Interviewer: The target is a LexA repressor DNA-binding domain-containing protein from Chloroflexota: MSYISEMKPETARVLAYLREYVKARNGMAPALNEVSKACYMSINQVRIHLEILEARGFLRREPRRARAIWLIDDADD

The starting nanobody, numbered sequentially along its chain, is: QVQLQESGGGLVQPGGSLRLSCAASGTTSTFEYAGWYRQAPGKERELVASIGPFHGTVYAESVEGRFTISRDNVKNTLYLQMNSLKPEDTAMYYCRDFDLDSWGQGTQVTVSS

Structure prediction before any mutation:
């Protein structure tokens, strides 16, 4: 919650969608096209926001593999 | 055409300091989401530090406490202050403006005795 307040609304929207999706699907991450459709962004805009979120410590990802996104959980810190 | 240009690299002894700068040519970069990455020979480019629009910073574990990322909104310039440099910090350093999806051309930092 405090981390979301430190980002632009469109970036926060992507993170919120990722969290909801992963929670609802037992850890499975969305494909980029699912994020694109749900967040009303181009695939390229989604990629940029994922790179921002990774650089900001909210997730790790493997760009060459579908659904290869792992959220970083504050509870483990 | 937007170009990012790093400067401030060089050869330095272990324990030394360097300050890297990244300037944008043109008028469009704000560095609201920005970062520094580095790439050593034979390795993948890795994040060193990032800064967000509300001044939050994130550092790689290997540089935390030694490096400081900052931004000057008047000069529209991104900085990386590097203290207590180690040989393992030797790499090409790149700045990145995420909002423009842009990379700098790199500046070499070499730490050796």
């Amino acid at each position: 919650m405090s981390y979301i307040s430190e980002m632009k609304p469109e970036t926060a929207r992507v993170l919120a969608y990722l969290r909801e999706y992963v929670k609802a699907r037992n850890g499975m991450a969305p494909a980029l096209n699912e994020v694109s459709k749900a967040c009303y962004m181009s695939i390229n805009q989604v990629r940029i926001h994922l790179e921002i979120l990774e650089a900001r410590g909210f997730l790790r990802r493997e760009p060459r593999r579908a659904r290869a996104i792992w959220l970083i959980d504050d509870a483990d810190d | 055409q937007v170009q990012l240009q790093e400067s401030g690299g060089g050869l330095v002894q272990p324990g030394g300091s360097l300050r890297l700068s990244c300037a944008a040519s043109g008028t469009t970069s704000t560095f609201e989401y920005a970062g520094w990455y580095r790439q050593a020979p034979g390795k993948e480019r890795e994040l060193v530090a990032s800064i967000g629009p509300f001044h939050g910073t994130v550092y790689a574990e290997s540089v935390e406490g030694r490096f400081t990322i900052s931004r000057d909104n008047v000069k529209n310039t991104l900085y990386l202050q590097m203290n207590s440099l180690k040989p393992e910090d030797t790499a090409m350093y790149y700045c990145r403006d995420f909002d423009l999806d842009s990379w700098g051309q790199g500046t070499q930092v070499t730490v050796s005795s």

Designer: Each structure and outcome here comes from computation, not measurement.

Interviewer: The first step mutates the binder with Y33W in CDR1, plus I51G and T57I in CDR2. What happens?

Designer: Predicted affinity falls sharply, and no reliable pose emerges. Y33 lay against target K8, T11 and I52, hydrogen-bonding to T11 and the K8 backbone, while the other two only grazed target R56. Tryptophan may fit poorly, but the mutations cannot be judged separately.

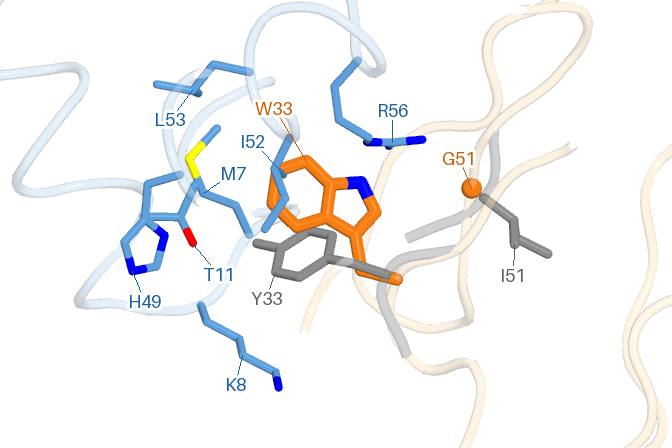
Y33W and I51G near target K8, T11, I52 and R56, with old side chains gray, new ones orange and target residues blue. In every panel, a dashed line is a polar contact in that particular model; only those that persist from model to model count as bonds in the text.

Interviewer: What about F54Y and V58N, both in CDR2?

Designer: The pair is predicted to be very harmful. F54 rested on target E6 and M7, and V58 on target R56. Both replacements add polarity, but with the pose uncertain, the cause is unclear.

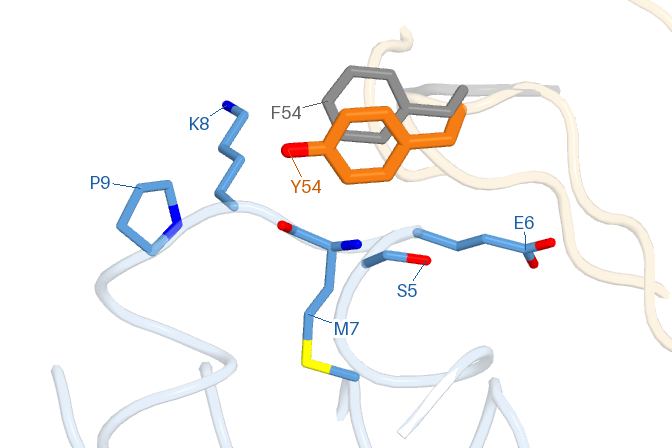
F54Y beside target E6 and M7.

Interviewer: And F54L and T57E, with D101W in CDR3?

Designer: Computed binding goes far down, leaving no trustworthy pose. D101 formed a salt bridge with target R47 and touched target I48. Tryptophan cannot keep that charge pairing, and leucine removes the ring at 54, so either could contribute.

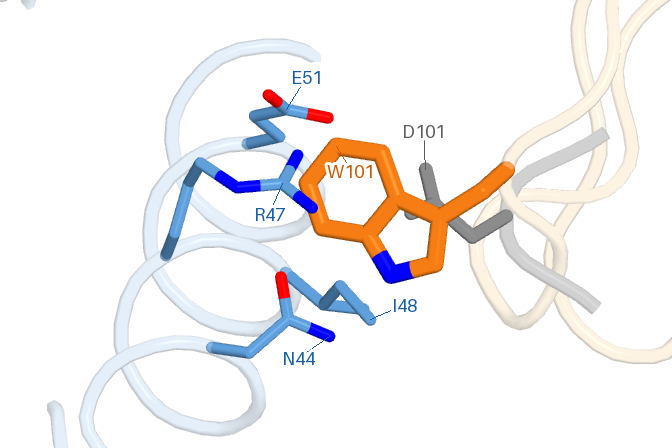
D101W among target N44, R47, I48 and E51.

Interviewer: How does D99G, in CDR3, do alone?

Designer: It underperforms in silico. The aspartate paired with target K8, whereas glycine makes no lasting contact. Binder E32, Y33 and D101 also lose packing against target K8, T11 and I48 respectively, suggesting that the loosening spreads.

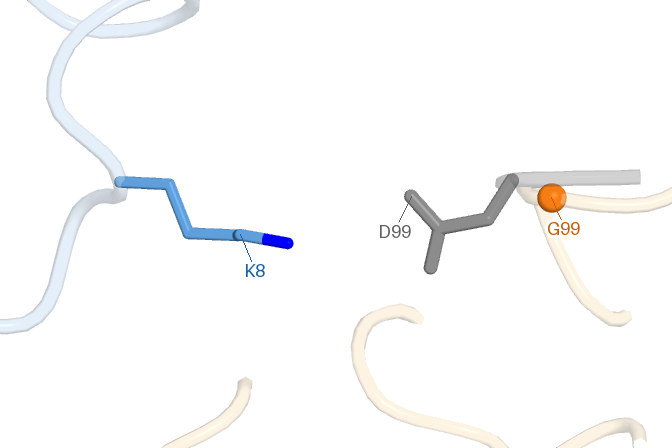
D99G next to target K8.

Interviewer: Suppose F54S comes with D99K?

Designer: Predicted affinity falls steeply, with no dependable pose. Serine gives up the ring against target E6 and M7, and lysine puts a positive charge where aspartate attracted target K8. Both are plausible costs.

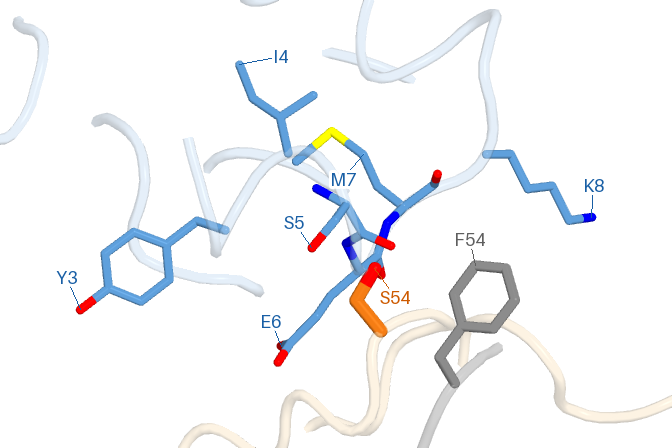
F54S near target E6, M7 and K8.

Interviewer: And F54M by itself?

Designer: It is predicted to be strongly harmful, and the pose becomes uncertain. Methionine is hydrophobic but flexible, so I infer that target E6 and M7 favor a flat, rigid ring. The starting sequence remains the working design.

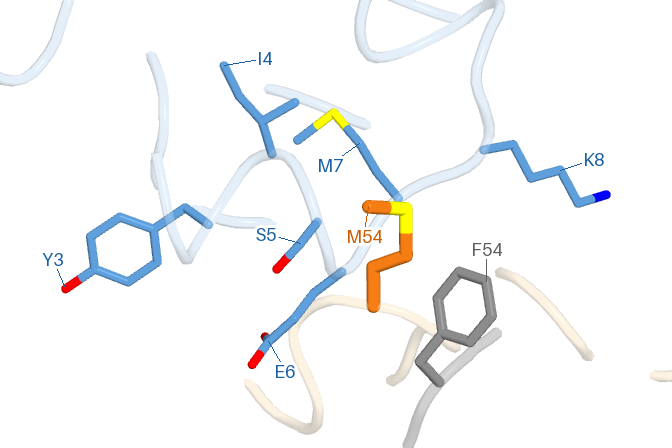
F54M alongside target E6 and M7.

Interviewer: What comes of Y33E with F98Y in CDR3?

Designer: This variant outperforms in silico and becomes the working design. E33 keeps the packing on target I52 but loses tyrosine's contacts with target K8 and T11, so those hydrogen bonds appear dispensable. Y98 covers target E51, I52 and A55, as phenylalanine did. The contacts do not explain the gain or show which mutation supplies it.

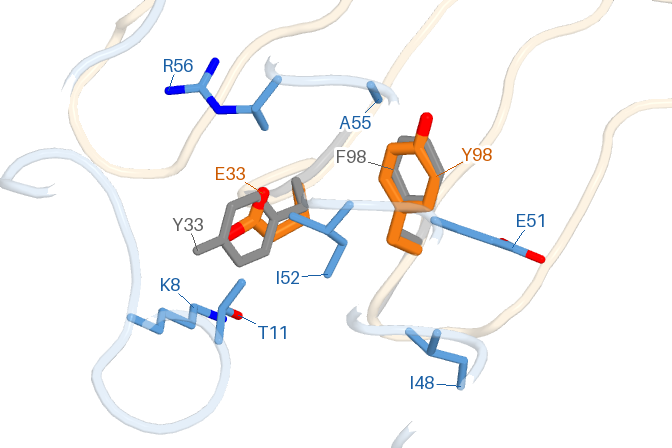
Y33E and F98Y facing target K8, T11, E51, I52 and A55.

Interviewer: From there, how do V58Y and the CDR3 mutation R96H fare?

Designer: Computed binding goes down heavily, without a credible pose. R96 formed a salt bridge with target E51, which the shorter, mostly neutral histidine would struggle to keep. Tyrosine might also crowd target R56, where valine sat.

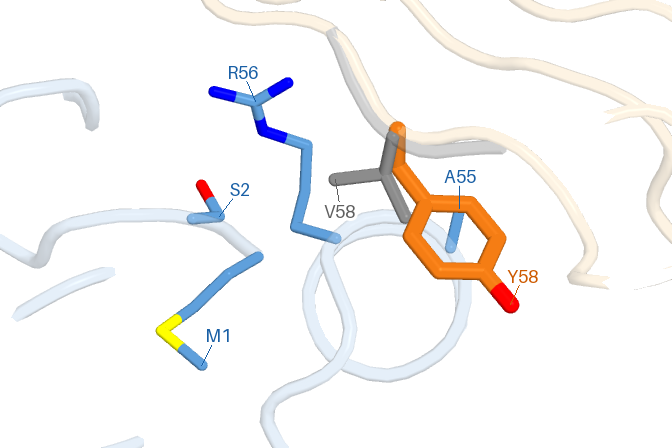
V58Y near target A55 and R56.

Interviewer: Next, E33N with F54Y and H55G in CDR2?

Designer: Predicted affinity rises, and all three join the working design. N33 still meets target I52, and Y54 keeps a ring on target E6 and M7. Position 55 has no stable target contact before or after. Glycine might ease the loop's turn, but unchanged contacts leave the credit unassigned.

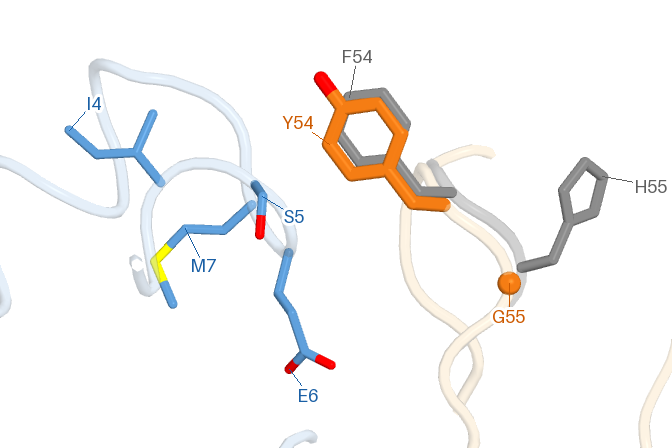
F54Y and H55G beside target S5, E6 and M7.

Interviewer: What do N33R, I51Y and Y54H do together?

Designer: They underperform badly in silico, with no convincing pose. Arginine brings length and charge to the spot against target I52, tyrosine adds bulk where the binder skimmed target R56, and histidine offers target E6 and M7 a smaller, more polar ring. Any could be responsible.

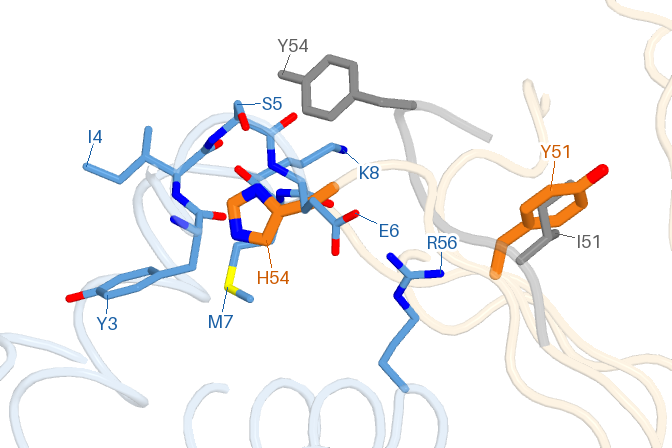
Y54H and I51Y near target E6, M7 and R56.

Interviewer: What about V58N alone?

Designer: It is predicted to be helpful and is carried forward. Asparagine preserves the packing on target R56 and adds a hydrogen bond to the target A55 backbone, which valine's side chain cannot make. That probably outweighs the loss of binder G56's backbone hydrogen bond to target R56. V58N and F54Y were predicted to be very harmful together in the starting sequence, so the surrounding residues evidently matter.

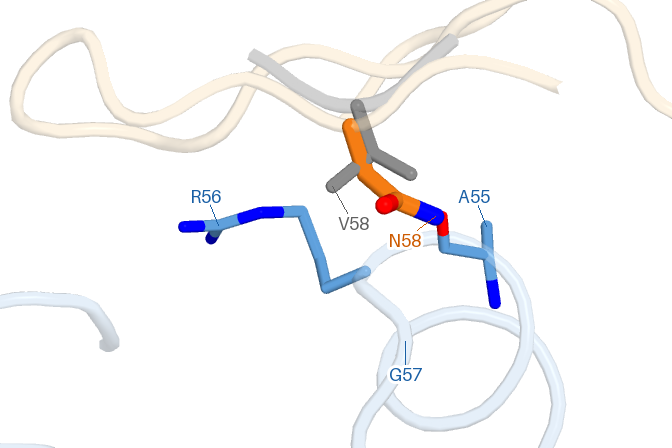
V58N against target A55, R56 and G57.

Interviewer: Then T57D, N58D and Y98A?

Designer: Computed binding goes down drastically, and no clear pose remains. Alanine strips away the ring covering target E51, I52 and A55. Aspartate at 58 lacks the amide that can donate a hydrogen bond to the target A55 backbone. Both look costly, though T57D, near target R56, could contribute too.

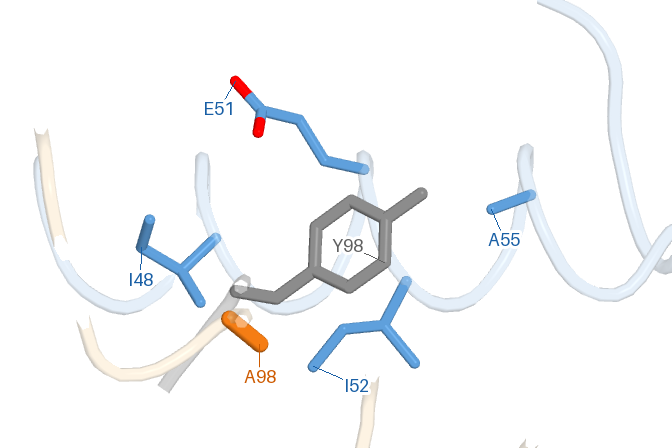
Y98A opposite target I48, E51, I52 and A55.

Interviewer: How about P53I in CDR2, with Y54H and R96Y?

Designer: The combination is predicted to be severely harmful, and its pose is unresolved. P53 lay on target M7 and K8, Y54 on target S5 through M7, and R96 paired with target E51. Loop rigidity, ring packing and a salt bridge are all at risk at once.

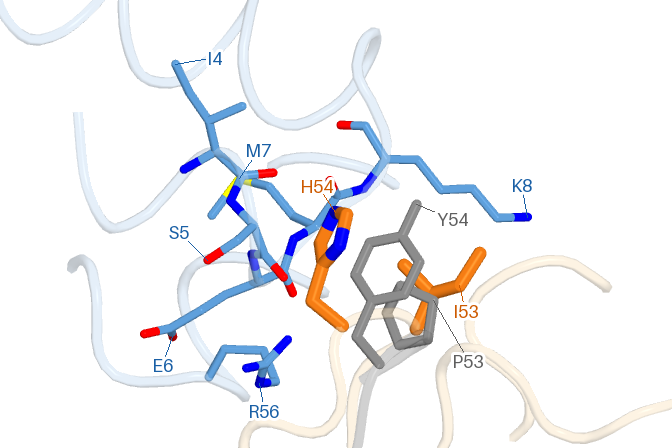
Y54H and P53I along target S5, E6, M7 and K8.

Interviewer: And P53V with nothing else?

Designer: Predicted affinity falls a long way. Valine still touches target M7 and K8, so the contacts do not account for it. Proline restrains the backbone, and may hold CDR2 in a shape that presents Y54 to the target.

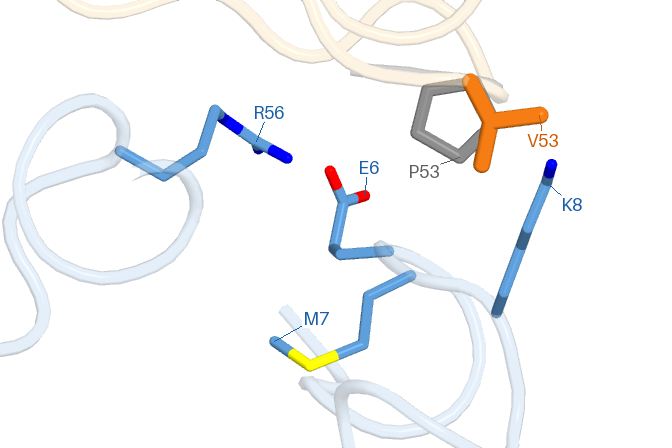
P53V beside target M7 and K8.

Interviewer: What follows from S50D and G52Y in CDR2?

Designer: The variant greatly underperforms in silico and has no reliable pose. S50 nestled against target A55 and hydrogen-bonded to its backbone, where a carboxylate may be unwelcome. G52 only brushed target R56, but there may be no room for a tyrosine.

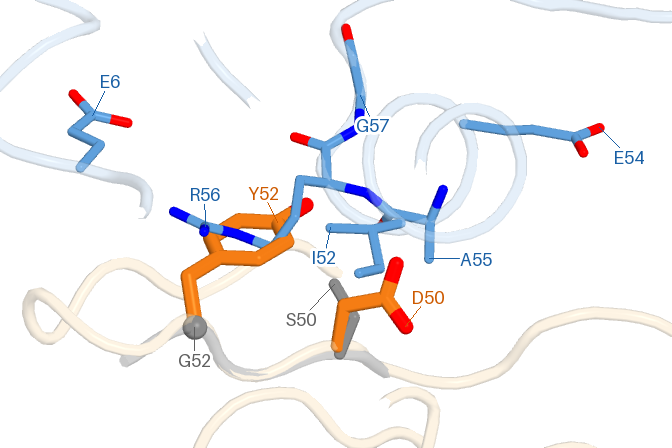
G52Y and S50D around target A55, R56 and G57.

Interviewer: Consider P53G, N58D and D99T.

Designer: Computed binding goes far down, with the pose again in doubt. Glycine removes proline's restraint beside target M7 and K8, and aspartate may forfeit the hydrogen bond to target A55. By now D99 only grazes target K8 and I52, making its replacement a less obvious suspect, though none is isolated.

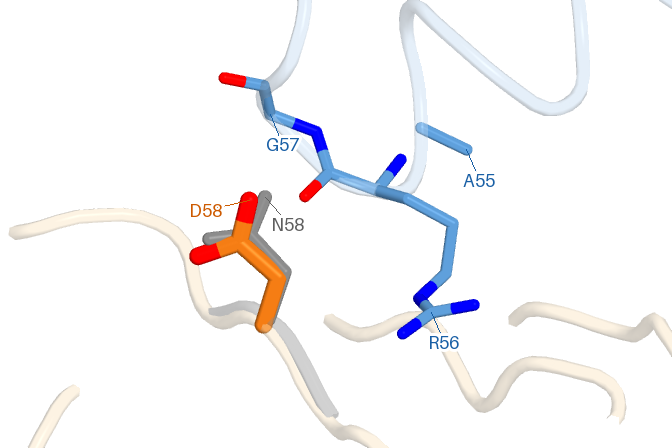
N58D near target A55, R56 and G57.

Interviewer: And I51Q?

Designer: It is predicted to be harmless, with no clear gain, so the working design keeps isoleucine. Either side chain only skims target R56, which may explain the tolerance. Binder P53 loses its packing on target K8 at little apparent cost.

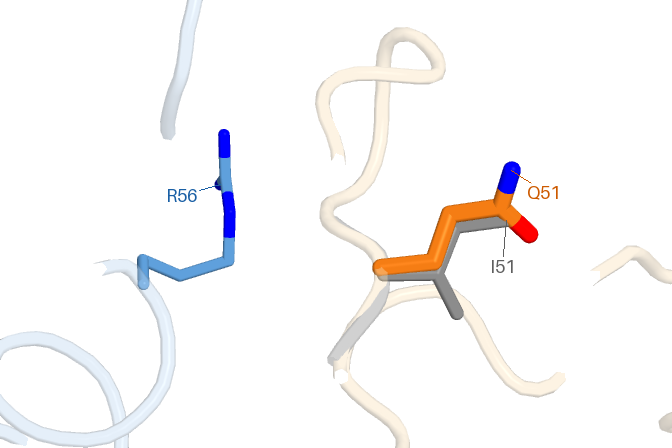
I51Q near target R56.

Interviewer: Which design comes out best overall?

Designer: The one carrying Y33N, F54Y, H55G, V58N and F98Y. Its predicted affinity is far above the start, although the modelled interface is only moderately confident. Its sequence is: QVQLQESGGGLVQPGGSLRLSCAASGTTSTFENAGWYRQAPGKERELVASIGPYGGTNYAESVEGRFTISRDNVKNTLYLQMNSLKPEDTAMYYCRDYDLDSWGQGTQVTVSS

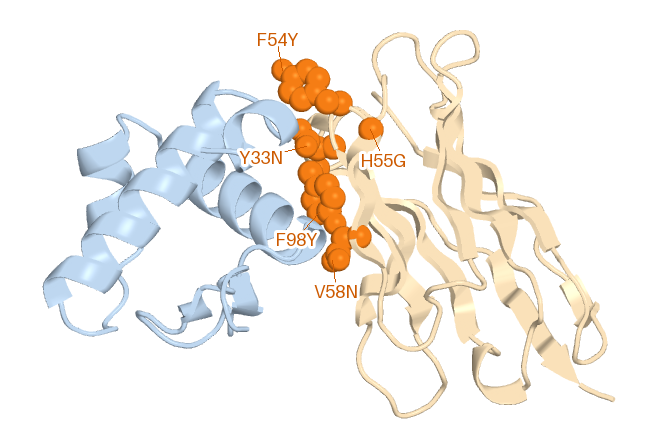
The final complex, with the target pale blue, the binder pale orange and side chains that differ from the start as orange spheres.

Interviewer: What does this target want from a binder?

Designer: The predictions favor an aromatic ring at binder 54 against target S5, E6 and M7, with proline at 53 beside it. They favor another ring at 98 over the helical patch of target E51, I52 and A55, while a modest asparagine at 33 suffices against target I52. Around target A55, the best design has framework L47 for packing and small, neutral hydrogen-bonding side chains, S50 and N58, reaching the backbone.

It also keeps complementary charges, with binder E32 facing target K8, binder R96 facing target E51 and binder D101 facing target R47, although none was tested alone.

The clearest things to avoid are methionine at 54, valine at 53 and, at least in the starting sequence, glycine at 99. Acids at 50 or 58 and bulk at 52 are also suspect, but appear only in combinations. Since the same mutations can fare differently as their neighbors change, these predicted preferences are best rechecked in each new design.